Mutating a minibinder against an MntA family antitoxin

The target was an MntA family adenylyltransferase antitoxin from a type VII toxin-antitoxin system of Sellimonas, possibly a single domain of that protein. The site centered on a helix in which nonpolar L54, I57 and L61 lay among charged K55, E58, E64 and D65, with loops and strands on either side.

Target sequence: MCYTIDEIREKIEDTAQKYQIQQIILFGSYAKGTATEESDIDFVVHYGENCRGLKCIEFQLGLEDVLGKEVDVVNIKQVPHYLTRDILKEGLILYDVDRTRDEIDRRNHQVLQRYTEVTRAV

Starting binder, 94 residues: SSEEEYLRFLFRARRDIRRFLRRLLDNVPFTPEQREIVSGYKDKGVREYFAELAKGRPKEGRKGVRRYLDAMEKVLKSILSEEQFEEFLDLPQR

Backbone model:
């Protein structure tokens, strides 16, 4: 069964707070609406000062625990610079300590509209 | 959470910890003594500890995974130089 974007957002919130994560961006097939039951859930994460080293593994395992499936986590600081802009433009922000819910919702709505239009054209 | 979900969680946790420690051994220059300690945690330590967790209750076992990770970090902090420890802290998760 494929989670909705809202279900993913709700399930990860407490874990993100626990590990003091700065931002979580949903990427890949779940963001584009092309996920299958076999698809991993892809995240790009801005960790923050208190989640480094083995804490990052603990965080990833925490996400897998609450989601009940394998996740793929990429540290945004370790993404090549030429991909960072695309990730930030195409991804859906699920958690962000520096943005209001309204700011997040407005930005995600624009991205989702773009994916819906592309999916329909195909 | 069912017992099957708990055992899958332990399998993934063991796998991810071993992968991380392998990357650590491959990317940070360690002395032979440091390498032996980290390899012990990667192979025998994780195998035996997670076998013990699999016999216990899921909620306590999940806490046990966190305790194992905390113990490994404390050991690394005690045996690594400050430079090596910073490299560990910044190692890609992949």
């Amino acid at each position: 069964m494929c989670y909705t974007i809202d279900e993913i957002r709700e399930k990860i919130e407490d874990t993100a707070q626990k590990y003091q994560i700065q931002q979580i961006i949903l990427f890949g097939s779940y963001a584009k609406g092309t996920a299958t039951e076999e698809s991993d859930i892809d995240f790009v994460v801005h960790y923050g000062e208190n989640c480094r080293g083995l804490k990052c593994i603990e965080f990833q395992l925490g996400l897998e625990d609450v989601l009940g499936k394998e996740v793929d986590v990429v540290n945004i600081k370790q993404v090549p610079h030429y991909l960072t802009r695309d990730i930030l433009k195409e991804g859906l922000i699920l958690y962000d300590v520096d943005r209001t819910r309204d700011e997040i919702d407005r930005r995600n709505h624009q991205v989702l509209q773009r994916y819906t239009e592309v999916t329909r054209a195909v | 959470s069912s017992e099957e979900e708990y055992l899958r969680f332990l399998f993934r946790a063991r796998r991810d910890i071993r992968r991380f420690l392998r990357r650590l051994l491959d990317n940070v220059p360690f002395t032979p003594e440091q390498r032996e300690i980290v390899s012990g945690y990667k192979d025998k330590g994780v195998r035996e500890y997670f076998a013990e967790l699999a016999k216990g209750r899921p909620k306590e076992g999940r806490k046990g995974v966190r305790r194992y990770l905390d113990a490994m970090e404390k050991v690394l902090k005690s045996i690594l130089s400050e430079e090596q420890f910073e490299e560990f802290l910044d190692l890609p998760q992949r």

All structures were computed, and each binding outcome reflects the scoring of a modelled interface, not a measurement.

At the start, binder F9, A13, F20, L69, M72 and F88 covered the helix's nonpolar face. Around them, binder R12, R15 and R62 paired with target acids, D70 and E73 with target K55, and E86 and D90 with target R52. All mutations were in the binder, and each variant was built on and compared with the current lead, initially the starting design.

R12L reduced predicted binding. In helix 1, the arginine had formed a salt bridge with target E64. Leucine lay against target E64, K69 and E70 but could not pair with their charges, and the bridge from binder D70 to target K55 also disappeared. Nonpolar contact seemed a poor substitute at this charged edge.

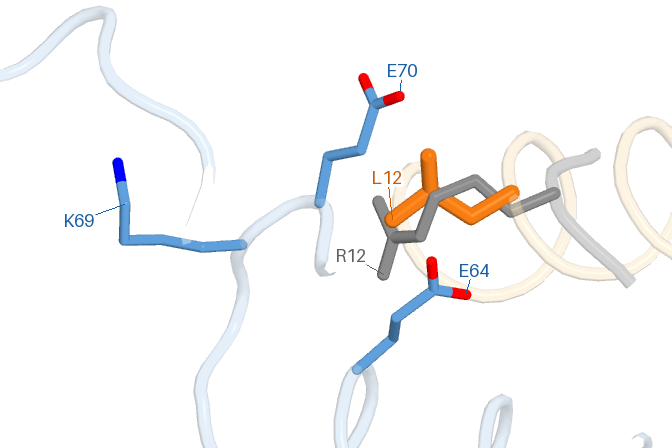
R12L beside target E64, K69 and E70, with the old side chain gray, the new one orange and target residues blue. Dashes in these pictures mark polar contacts in a single prediction; the description keeps to bonds found in a majority of the models.

E5F produced a large predicted loss. The helix 1 glutamate had made no steady contact, whereas phenylalanine reached target loop residues G68 and K69. The binder also shifted, and its R15 lost a salt bridge to target E70, so the new contact may have come at the expense of the overall fit.

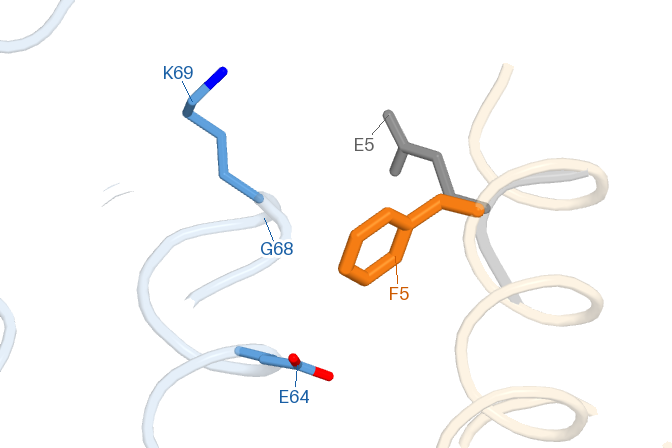
E5F near target E64, G68 and K69, with the old binder laid onto the new pose.

With L89Q, predicted binding was far weaker. This helix 4 leucine had rested against target R52 and made a backbone hydrogen bond to target G53. The variant could not be placed reliably, leaving the cause unclear, since glutamine can make the same backbone bond.

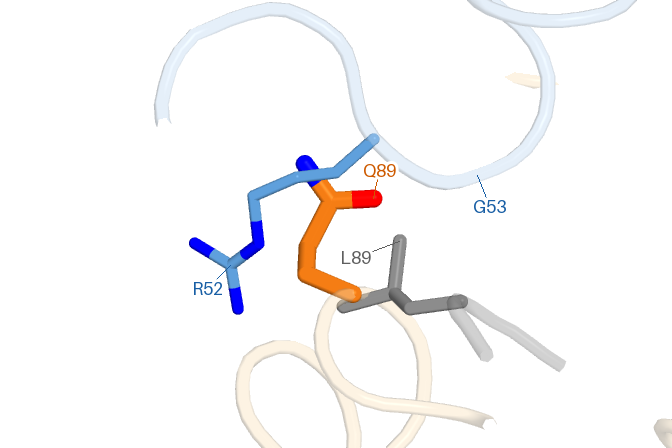
L89Q with target R52 and G53.

Predicted affinity decreased sharply for F20W/R62N. Binder F20 in helix 1 had covered target G53, L54 and I57, while R62 in helix 3 had paired with target D65. No dependable complex emerged. Tryptophan may have been too bulky, and asparagine lacked the charge, but their effects could not be separated.

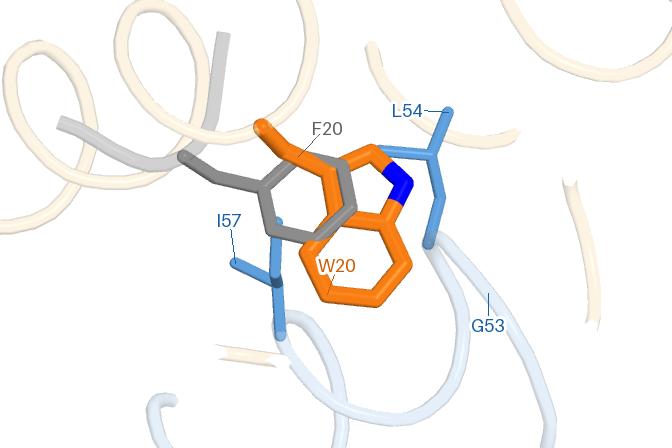
F20W with target G53, L54 and I57.

R15N/R62H/E73D also gave a large predicted loss. The original residues had formed salt bridges with target E70, D65 and K55, respectively. All the replacements were shorter and both arginine charges were largely removed, which might have loosened the rim, although the docking was too uncertain to show new contacts.

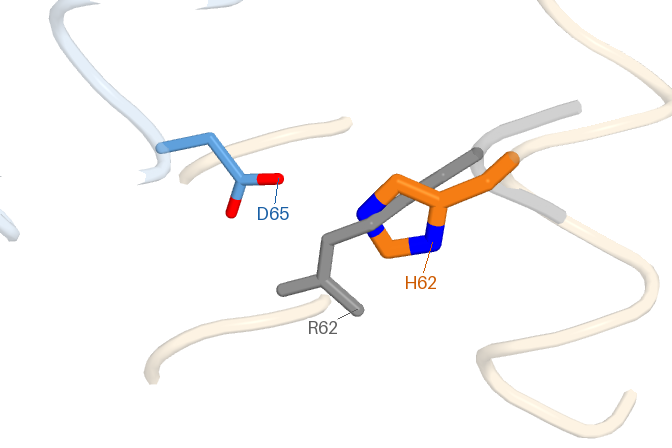
R62H near target D65, with the variant laid onto the earlier design's pose.

D90H greatly reduced predicted binding. The aspartate, in the loop after helix 4, had formed a salt bridge with target R52. Mostly neutral histidine would not preserve that attraction, a plausible explanation that the unresolved binding mode could not confirm.

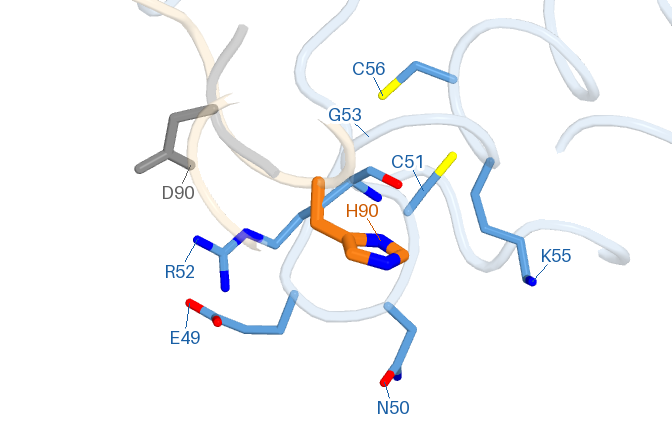
D90H near target R52 and its neighbors, with the variant laid onto the earlier design's pose.

For R12E/F20V/E86L, predicted binding was much weaker. The mutations put an acid where arginine had paired with target E64, shrank the side chain covering target G53, L54 and I57, and removed a helix 4 partner of target R52. Any of these could have contributed, and the model offered no trustworthy placement.

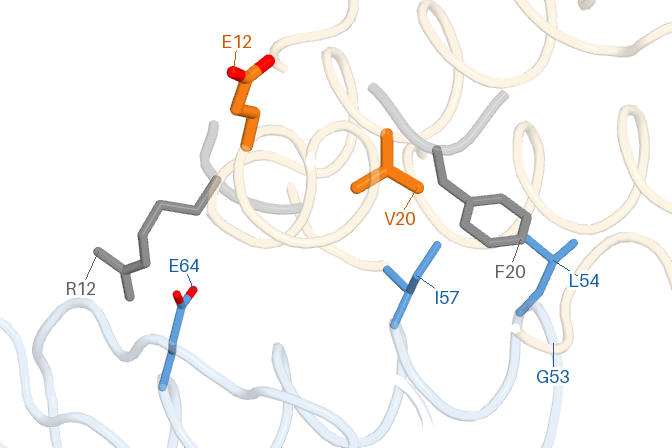
F20V and R12E with target G53, L54, I57 and E64.

D16R/Q93I left predicted binding essentially unchanged. In helix 1, D16 had touched target L61 while sitting near the like charge of E64. Arginine instead lay against target Q60, bridged to E64 and E70, and hydrogen bonded to the V71 backbone. In the binder's tail, isoleucine still touched target C56 but gave up glutamine's hydrogen bonds to Y47, Q60 and the C56 backbone. The effects may have cancelled, and the starting design remained the current lead.

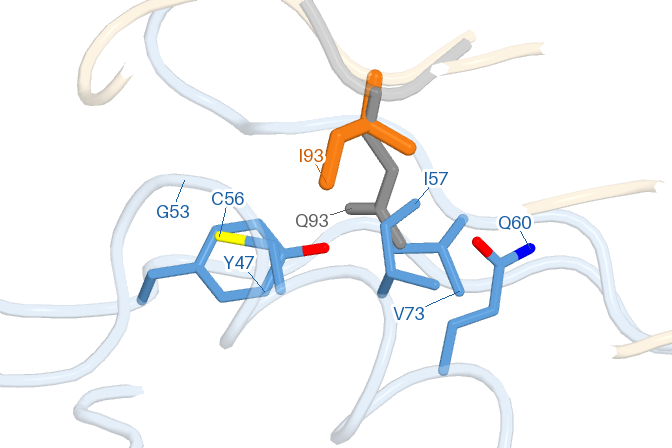
Q93I with target Y47, G53, C56, I57, Q60 and V73.

D16R/R66F brought a predicted gain. Binder R16 again paired with target E64 and E70, and Q93 was retained. In helix 3, R66 had touched target E58 but lain near the positive K18. Phenylalanine kept the E58 contact and extended onto target L61 and G62. Relief of like-charge repulsion and added nonpolar coverage could both have helped, though neither mutation was tested alone. This variant became the current lead.

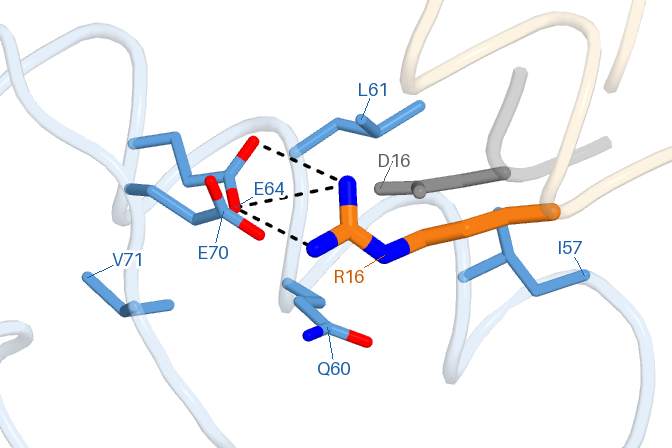
D16R with target I57, Q60, L61, E64, E70 and V71.

Predicted affinity fell steeply with F9M/R16N/P92F. Binder F9 had rested on target L61, which methionine only grazed, and asparagine lost the salt bridges of R16. In the tail, proline had just brushed target Q78, while phenylalanine reached G53, C56 and I57 and made a backbone hydrogen bond to N75. These additions apparently did not compensate for the weaker helix 1 contacts.

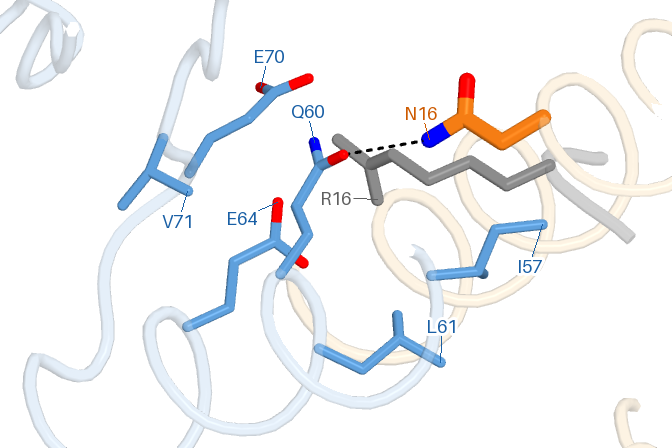
R16N with target I57, Q60, L61, E64, E70 and V71.

R15Q/R62L/L89Q resulted in a large predicted loss. Binder Q15 no longer held target E70, and L62 touched target D65 without a salt bridge. Binder F66 also lost contact with target L61 and G62. Because Q89 kept leucine's contacts with target R52 and G53, the missing charge pairs were the more visible suspects, though not isolated ones.

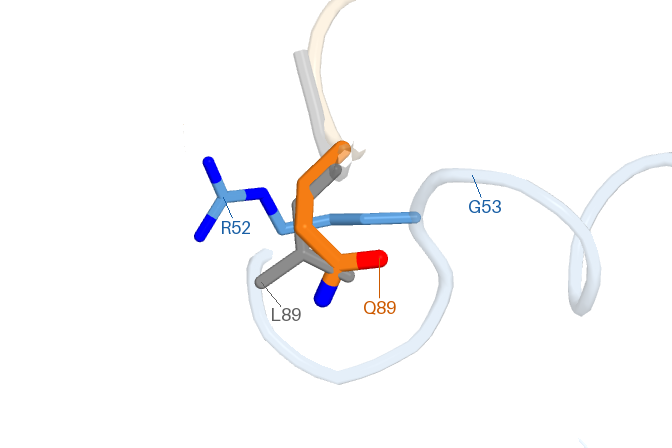
L89Q beside target R52 and G53.

L69I improved predicted binding. In the current lead, this helix 3 leucine touched target E58, whereas isoleucine touched both E58 and L54. Binder R16 also gained contact with target I57. Branching closer to the backbone seemed to fit the nonpolar face better, and the mutation was carried forward.

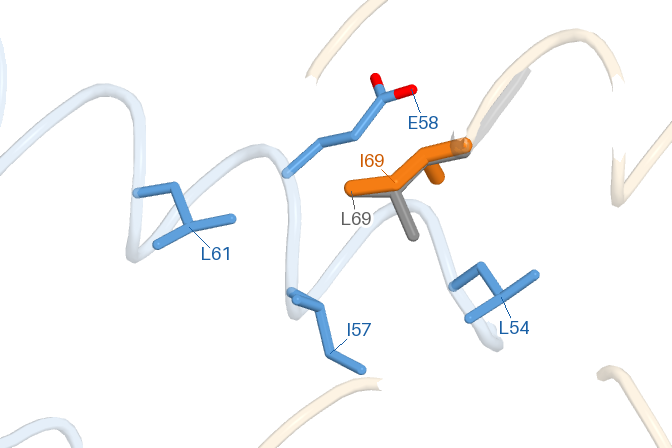
L69I with target L54, I57, E58 and L61.

Predicted binding was about the same after R67Q. Neither side chain at this helix 3 position made steady contact with the target. A salt bridge appeared between binder R94 and target D72 without evident benefit, and the mutation was not kept.

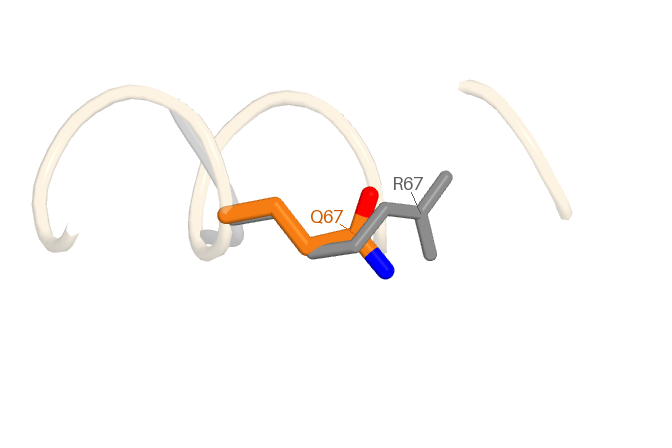
R67Q, with no target residue close enough to be drawn.

E73D made predicted binding far weaker. The helix 3 glutamate had formed a salt bridge with target K55, but aspartate, one carbon shorter, only skimmed K55 and L54. Binder L76 replaced F88 against target L54. The shorter reach may have mattered in this background.

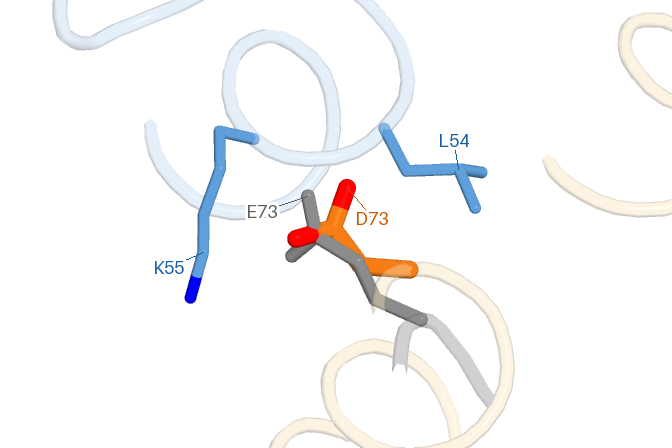
E73D with target L54 and K55.

Predicted affinity increased with E5F/M72L/E73D. Binder F5 lay on target G68 and K69, where glutamate had only brushed G68, and F9 gained contact with target D65. In helix 3, L72 kept methionine's contact with target L54, and L76 again replaced F88 there. Binder D73 still lacked the bridge to target K55. E5F and E73D had each caused large predicted losses alone, so their effects evidently depended on the surrounding sequence. The contacts did not fully explain the reversal, nor could M72L be singled out. All three mutations entered the current lead.

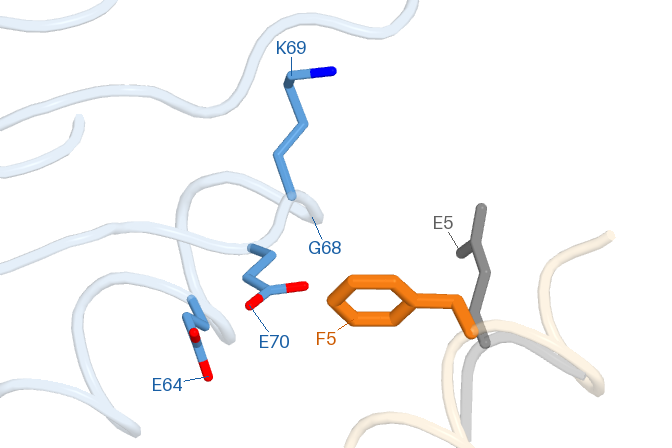
E5F with target E64, G68, K69 and E70.

R8L/R57P led to a large predicted loss. Neither position, in helix 1 and a binder loop respectively, touched the target steadily before or after. Binder F9 lost contact with target E64, which hardly explained so large a change. Proline's backbone constraint or the reduced positive charge might have acted indirectly.

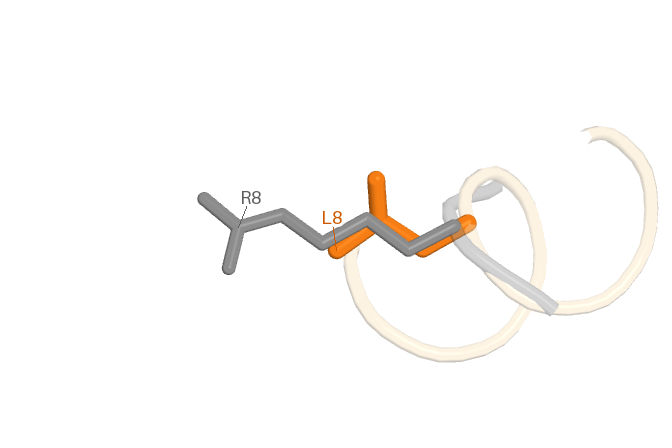
R8L, with no target residue near enough to be drawn.

L89Q on this current lead left predicted binding about unchanged. Leucine here only grazed target R52 and G53, while glutamine lay against R52 and made the backbone bond to G53. Further backbone hydrogen bonds formed to target R52 and Q78, yet offered no clear advantage, and the mutation was not kept. Its earlier large predicted loss therefore seemed specific to that background.

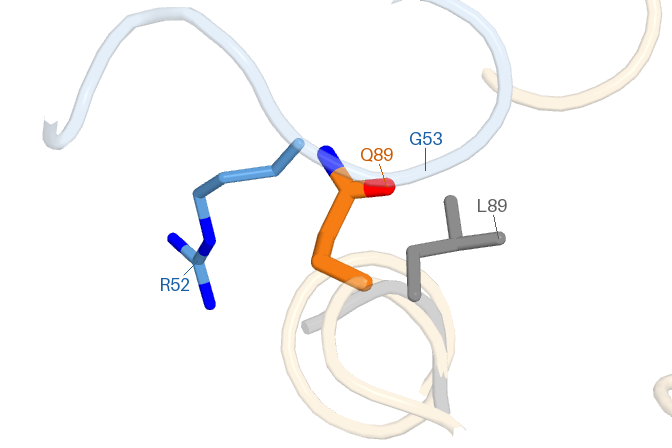
L89Q next to target R52 and G53.

The best design overall carried E5F/D16R/R66F/L69I/M72L/E73D. Its interface was modelled with confidence, and its predicted binding was far stronger than that of the starting design.

Final sequence: SSEEFYLRFLFRARRRIRRFLRRLLDNVPFTPEQREIVSGYKDKGVREYFAELAKGRPKEGRKGVFRYIDALDKVLKSILSEEQFEEFLDLPQR

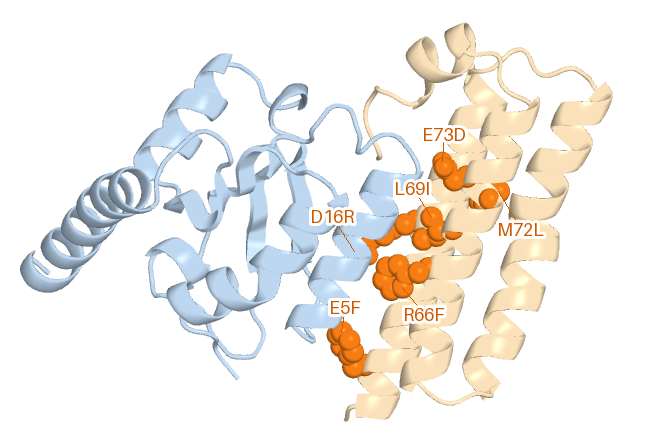
The whole final complex, with the target pale blue, the binder pale orange and side chains that differ from the start shown as orange spheres.

The predictions favored close nonpolar coverage of the target helix. Binder F9, A13 and F66 covered target L61, F20 covered G53, L54 and I57, and I69, L72 and L76 gathered around L54. Isoleucine over leucine at position 69 was the only gain traced to a single mutation.

Around that core, the predictions favored complementary charge: arginine at binder positions 12 and 16 for target E64 and at 62 for D65, with acids at 70 for target K55 and at 86 for R52. They also supported keeping binder D90 and, less directly, R15 and a polar Q93.

The predictions argued against replacing those charged residues with neutral or opposite ones, and, from combined mutations only, against resizing F20 or replacing F9. Added contacts did not guarantee a predicted gain, and positions away from the target were not always free to change. Binder F5 and D73 were favored only together and alongside L72, so they were best treated as a set.